# Nanobody mutations at the surface of AcpT

The target was the 4'-phosphopantetheinyl transferase AcpT.

Target sequence: MYQVLLGKISSLSTDQWAQALSQYAPQGAQRARWLAGRGLLSRVLAPQPLPEIVYREQGKPVFADEYPLWFSVSHSEDDIALIISDEGDVGCSLEHIRPQENWPTLANAVFSNAEHDALEKETSENKLSTFWRIWTLKKAILKQRGGHSWQMVSIDSSAALHSTSQCRTGLLSLAVCTTTPFEITASLIHSVHAELAEK

Starting nanobody, numbered sequentially along the chain: QVQLQESGGGLVQAGGSLRLSCAASGSISSGHMLTWYRQAPGKQREWVATMHRNGRIYYASSVEGRFTLSRDNAKNTVYLQMNSLKPEDTAVYYCNLMERFQWYWGQGTQVTVSS

Folding the sequences together gives this model.
């Protein structure tokens, strides 16, 4: 089973779950996104405390002691997504679909031949959104594996159709990579707010 | 609507054994996880062991090799066999069922291990 949550870092980093973790949070620029991500996990597991989180060799955070839930967190600007599962390793990637002047250079550096073919088939108007879709899918696969960003060149999203899914919600591209088949849709995303007074 | 009842707690000497039971009643799907947690005085509740819905059993490192989960499907009951008990195992033990990220708790059973 899979649960996908989406929310705002600026909102979630100050809610009750995030504040309960404040003494463990890093200082500086990463603090708010760390609090929002850990707070989302704590919220899903409430009322029990958040299990200890440790890091695999290449930096993927996981629950310690083989606690049998799997998660992945991704952020873009003020948006943050969480996928959680009881079925095995997961990855998620969240990106704003935005103008990117150097996207052809990025694609040349990391896309497979099949991924380049997908770009070439698109009209000029669709190439940017297709770039972001492929980029988001590749990052979700990387996140599931727990790999470093330089390993993007070794990932082919066209070869992972049974383990990946992507959807667009507003200006966001959200992709997941899962151990069992799961199709993400905008209706399956749980929007999370700090309080009901939010407008 | 799931109801959980723990039993089998008590006082035991260090090195002794106890078997806890968690009897589940109500509407239960086959897609649930059944977990034991424990809470020692002044500490947060900690994970002990899970019978996962895929049939695999997971143990916390502090109890692995000493504690064993088993299930009697006919009685809809899960057992936690606790061997080689230590004073550090003294806690209230809680049975928990998770289905679709909804959590159901029992009332707990006290285990006390004397030195």

Every structure and every outcome described here was computed rather than measured.

## CDR3 and CDR2 side chains facing the target

Trp103Tyr, in the nanobody's CDR3, came out far behind the starting sequence in the prediction. The tryptophan had donated a hydrogen bond to the backbone of target Val44, in a helix, while resting against Leu45, Gln48 and Leu69. With tyrosine, the nanobody could not be placed reliably. A phenol is smaller than an indole and holds its donor elsewhere, so it probably could not provide both the bond and the packing.

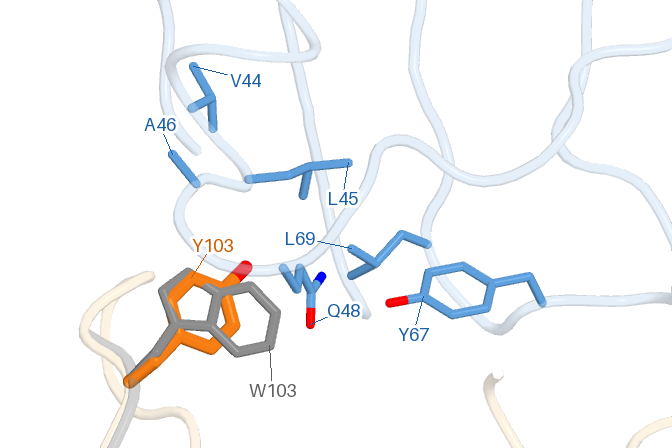
Trp103Tyr near target Val44, Leu45, Gln48 and Leu69, with the old side chain gray, the new one orange and target residues blue. The close-ups each come from a single predicted structure, whose polar contacts are dashed; the discussion ignores those that don't recur across predictions.

The CDR2 double mutant Arg56His+Tyr58Leu was predicted to destabilize the complex severely. Binder Arg56 had made no consistent contact, whereas Tyr58 had lain against Pro68 in a target loop. The mutant gave no dependable binding geometry. Aromatic rings stack well on proline, which made the tyrosine the likelier loss, although this pair could not separate the two mutations.

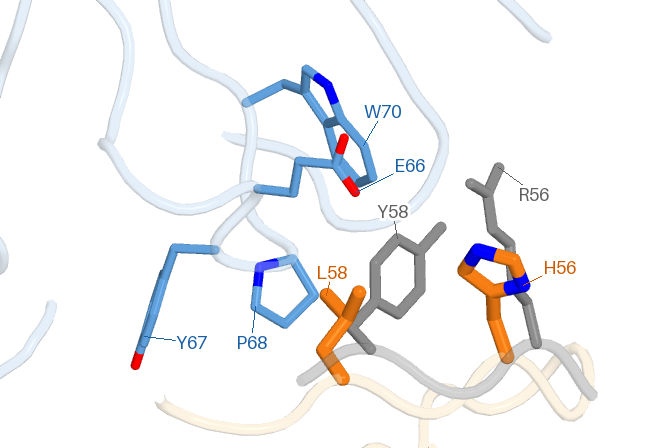
Arg56His+Tyr58Leu with target Glu66, Tyr67, Pro68 and Trp70.

Met33Tyr+Phe101Asn was predicted to diminish binding sharply. Met33, in CDR1, had only grazed target Pro68, Leu69 and Asp86, but Phe101, in CDR3, had nestled among target Met1, Gln3, Val44, Ile84 and Ser85. No convincing complex emerged. A small amide would be a poor filler for that partly hydrophobic site, though the bulkier residue at 33 may also have contributed.

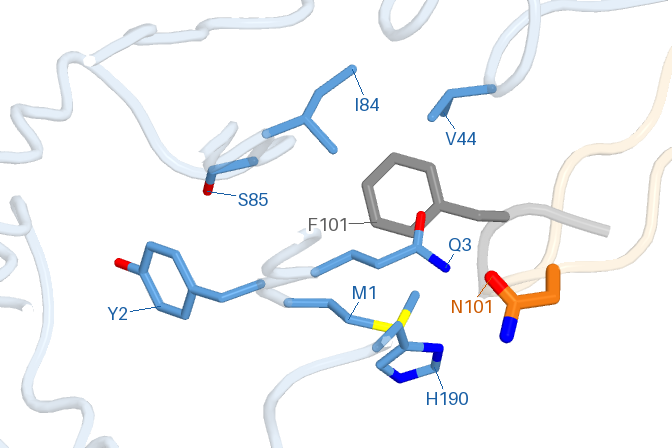
Phe101Asn laid onto the earlier design's pose, with target Met1, Gln3, Val44, Ile84 and Ser85.

Phe101Gln also fell far behind in the prediction, leaving the nanobody without a well-defined position. Here the change at 101 stood alone. Glutamine reaches further than asparagine but is still polar and flexible, and I inferred that target Met1, Val44 and Ile84 needed a broad nonpolar surface against them.

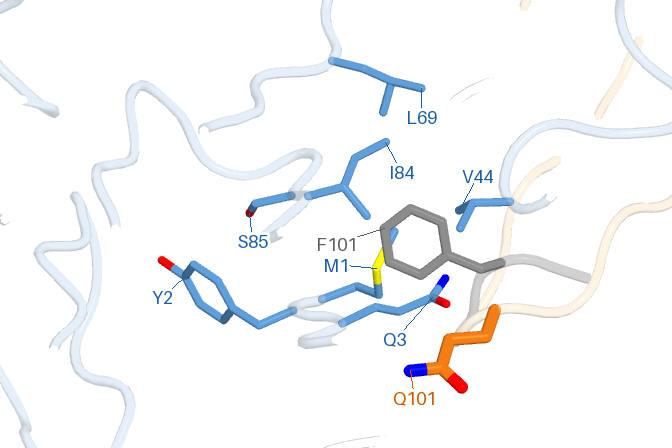
Phe101Gln with target Met1, Gln3, Val44, Leu69, Ile84 and Ser85.

For Tyr58Arg, the prediction was a large destabilization of the complex. The ring on target Pro68 gave way to a long, charged chain, and the docking became uncertain. Arginine might have seemed a match for nearby target Glu66, but any attraction apparently failed to make up for the ring.

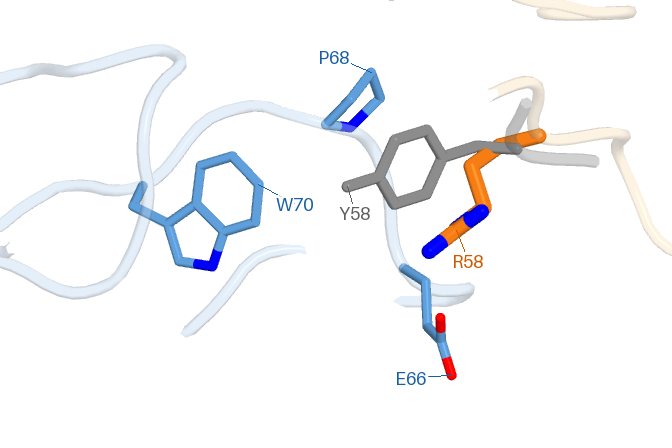
Tyr58Arg beside target Glu66, Pro68 and Trp70.

Glu99Gln+Phe101Trp, both in CDR3, came out ahead in the prediction. Binder residue 99 had no lasting target contact as either glutamate or glutamine. Trp101 kept all the phenylalanine's partners and also reached target Tyr2 and Leu69, while binder Met98 took over from Arg100 against target Met1. Fuller packing by the indole was the natural explanation, but removing the charge at 99 was never tested separately. Both mutations were carried forward into the parent sequence, the best design so far.

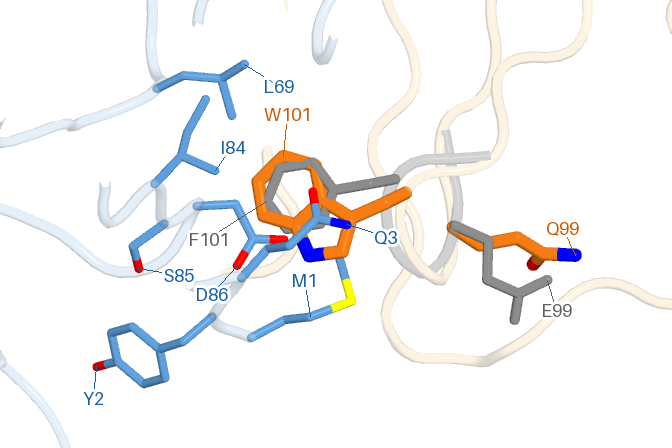
Glu99Gln+Phe101Trp with target Met1, Tyr2, Gln3, Leu69, Ile84 and Ser85.

## Around target Pro68 and Met1

On the new parent sequence, Tyr58Leu was predicted to diminish binding greatly. Where the tyrosine had covered target Pro68, leucine yielded no trustworthy arrangement of the two proteins. This mutation was therefore damaging even without Arg56His. Hydrophobicity alone seemed insufficient, perhaps because a branched side chain offers proline no flat face.

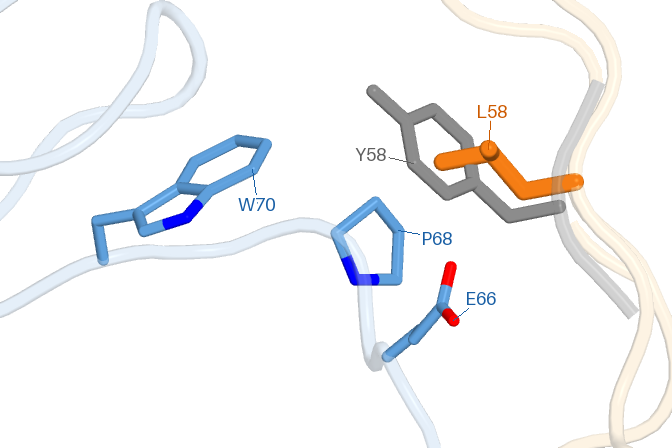
Tyr58Leu beside target Glu66, Pro68 and Trp70.

Thr50Phe, also in CDR2, finished far behind the parent sequence in the prediction. The threonine had touched the same target Pro68, and with phenylalanine the nanobody found no reliable seat. The proline already had binder Trp47 and Tyr58 around it, so another ring probably overcrowded a space suited to a small residue.

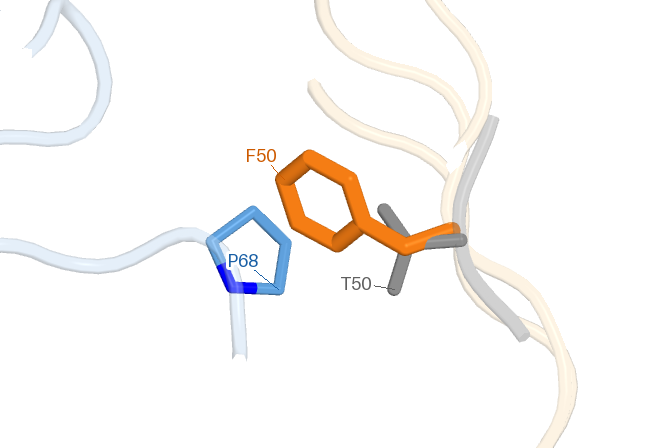
Thr50Phe next to target Pro68.

Met98Ile, in CDR3, was predicted to destabilize the complex strongly. Binder Met98 had leaned on target Met1, and no credible binding mode remained with isoleucine. Both side chains are nonpolar, so shape was the likely issue: methionine is slender and adaptable, whereas isoleucine branches close to the backbone and might have disturbed the loop.

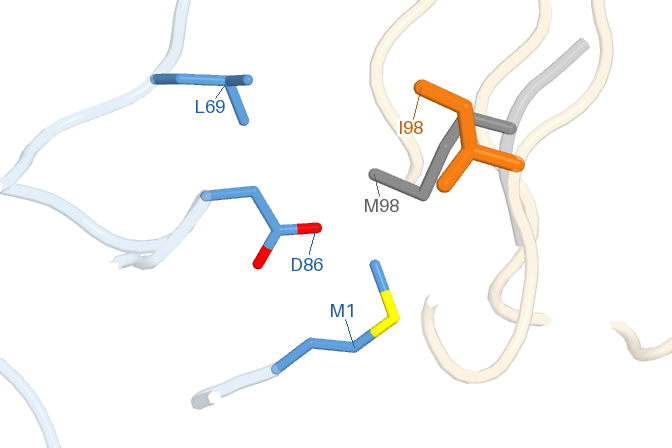
Met98Ile with target Met1, Leu69 and Asp86.

Predicted binding dropped steeply with Tyr58Ala. This mutant did give an interpretable complex, in which the alanine had lost target Pro68 and merely brushed Glu66. In the framework, binder Ser61 lost its hydrogen bond to target Asp65, while Tyr37 gained one to target Gln48. Removing the ring seemed to let the interface shift, and the new bond did not compensate.

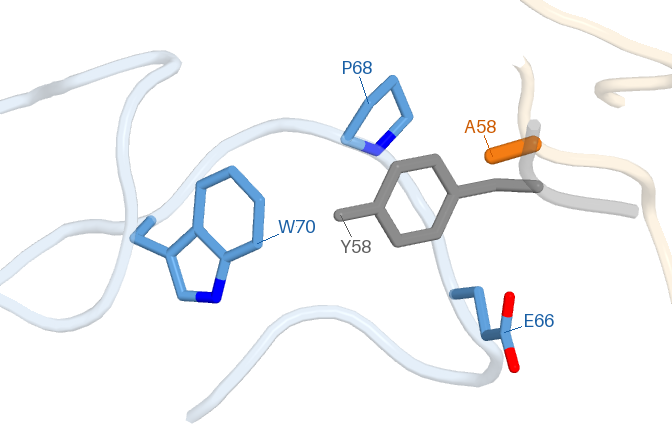
Tyr58Ala beside target Glu66, Pro68 and Trp70.

Arg100Phe+Trp103Leu came out a long way behind in the prediction, with no settled placement of the nanobody. Binder Arg100 had been at the very edge of target Met1, whereas Trp103 had supplied the bond to the Val44 backbone and the packing around Leu45. Leucine's side chain cannot donate a hydrogen bond. Given the tyrosine result, I suspected position 103, but the phenylalanine could not be excluded.

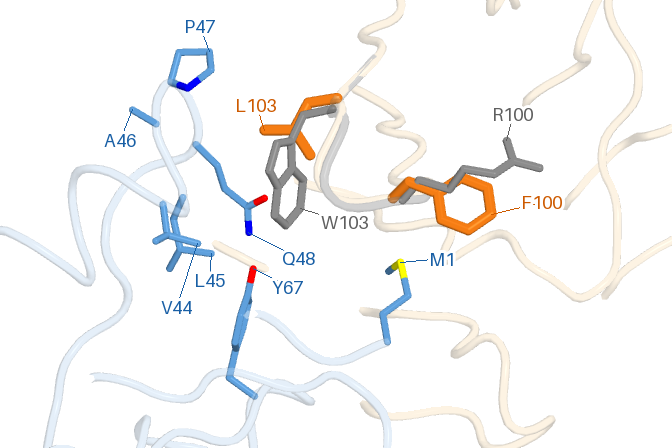
Arg100Phe+Trp103Leu with target Met1, Val44, Leu45, Gln48 and Tyr67.

Arg100Lys left predicted binding essentially unchanged. Lysine kept the positive charge and, like arginine, only skimmed target Met1, suggesting that the guanidinium group had no special role. The parent sequence kept its arginine.

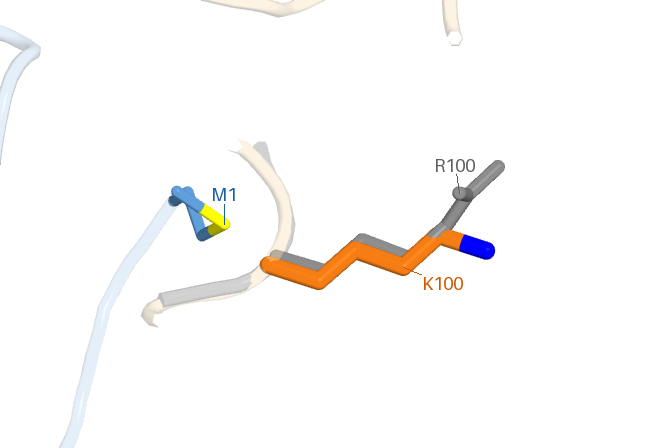
Arg100Lys near target Met1.

Tyr58His came out behind in the prediction, though by less than the other replacements at 58. Histidine still lay against target Pro68, which leucine, arginine and alanine had not been seen to do. That fitted a preference for a flat aromatic face, with the smaller, more polar imidazole only a partial substitute. Tyrosine stayed.

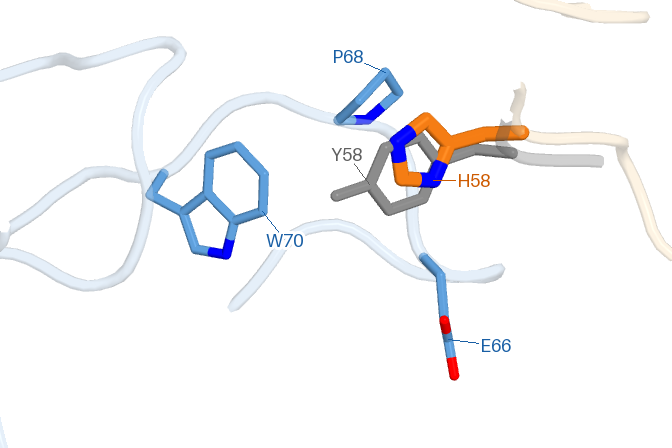
Tyr58His beside target Glu66, Pro68 and Trp70.

## CDR1, CDR2 and the surface near target Asp86

Gly31Ala, in CDR1, was predicted to stabilize the complex. Neither residue made a steady contact with the target, yet the surroundings changed. Binder His32 now met target Met1, and Tyr37 met Gln48. Meanwhile binder Trp47 left target Glu66, and Arg53 lost its packing and salt bridge with target Asp86. These exchanges did not clearly explain the gain; alanine may have restricted the loop's backbone in a useful way. It joined the parent sequence.

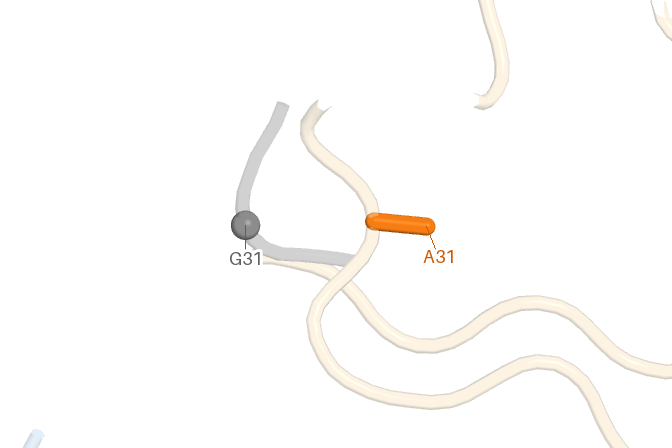
Gly31Ala with the old binder laid onto the new pose, and no target residue close enough to be drawn.

Next door, His32Asn was predicted to boost binding. Asparagine preserved the histidine's contact with target Met1 and added a hydrogen bond to target Asp86. A compact amide is a good donor for a carboxylate, which plausibly accounted for the improvement. This mutation was also carried forward.

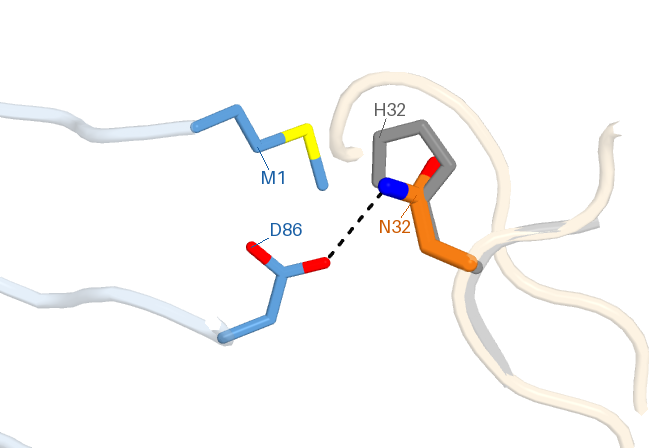
His32Asn with target Met1 and Asp86.

Asn54Thr+Arg100Ser came out about level with the parent sequence in the prediction. In CDR2, threonine gave up the faint contact of Asn54 with target Trp70, while Ser100 remained as marginal to target Met1 as the arginine had been. Elsewhere, binder Trp47 traded target Asp65 for Glu66, Tyr58 reached target Trp70, and the Ser61 backbone bonded to Asp65, but Asn32 lost its bond to target Asp86. Both mutated positions looked peripheral, and neither mutation was kept.

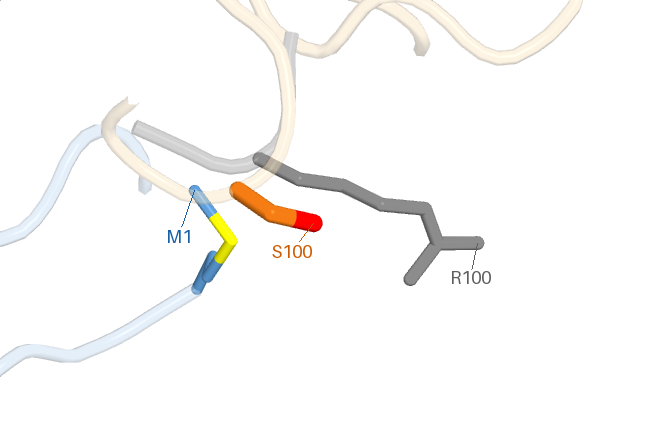
Arg100Ser near target Met1.

With His52Leu, in CDR2, the complex was predicted to become more stable. The histidine had contacted target Pro68 and Asp86 and hydrogen-bonded to the Asp86 backbone. Leucine gave up that bond, kept both contacts and extended to target Trp70. Binder Tyr58 also reached Trp70, Trp47 regained target Glu66, and the Ser61 backbone bonded to target Asp65. Those secondary changes had appeared in the previous mutant without a net gain, so leucine's own nonpolar fit against Pro68 and Trp70 seemed the better explanation. It was kept.

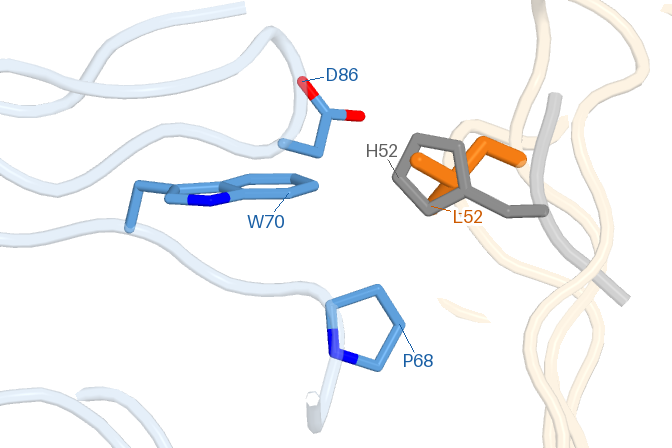
His52Leu with target Pro68, Trp70 and Asp86.

## The complex as a whole

The best design was Gly31Ala+His32Asn+His52Leu+Glu99Gln+Phe101Trp, which came out far ahead of the starting nanobody in the prediction and had a confidently modelled interface.

Final sequence: QVQLQESGGGLVQAGGSLRLSCAASGSISSANMLTWYRQAPGKQREWVATMLRNGRIYYASSVEGRFTLSRDNAKNTVYLQMNSLKPEDTAVYYCNLMQRWQWYWGQGTQVTVSS

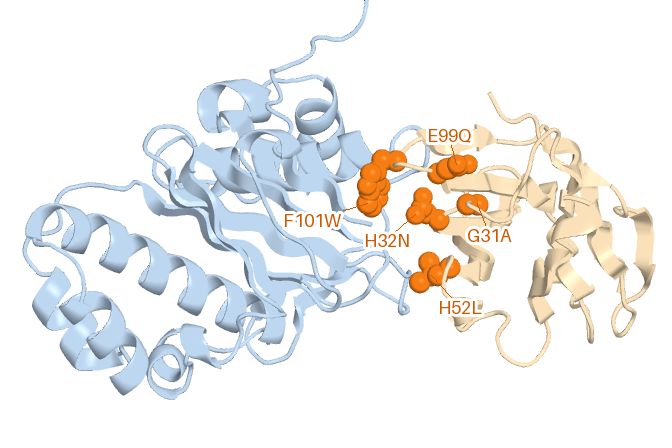
The whole final complex, with the target pale blue, the binder pale orange and side chains that differ from the start as orange spheres.

## What AcpT wants from a binder

The predictions favored large aromatic side chains in CDR3. Binder Trp101 covered the site formed by target Met1, Tyr2, Gln3, Val44, Leu69, Ile84 and Ser85, and was best accompanied by Gln99, although their contributions were not separated. Trp103 combined packing on target Leu45, Gln48 and Leu69 with a hydrogen bond to the Val44 backbone. Alongside them, the unbranched Met98 suited target Met1.

Around target Pro68 and Trp70, the predictions favored tyrosine at binder position 58, a small residue such as threonine at 50, and nonpolar leucine at 52. The framework extended this surface, with Trp47 against target Glu66, Tyr67 and Pro68, Tyr37 hydrogen-bonded to Tyr67, and Ser61 bonded to Asp65.

In CDR1, alanine at 31 and asparagine at 32 were preferred. The final model showed Asn32 against target Met1 but no steady bond to Asp86, so I would not rely on that bond. Binder positions 54 and 100 tolerated the polar replacements tried, without benefit.

The predictions argued against polar amides at binder position 101, smaller side chains at 103, isoleucine at 98, a bulky ring at 50, and any of the tested departures from tyrosine at 58, especially the nonaromatic ones.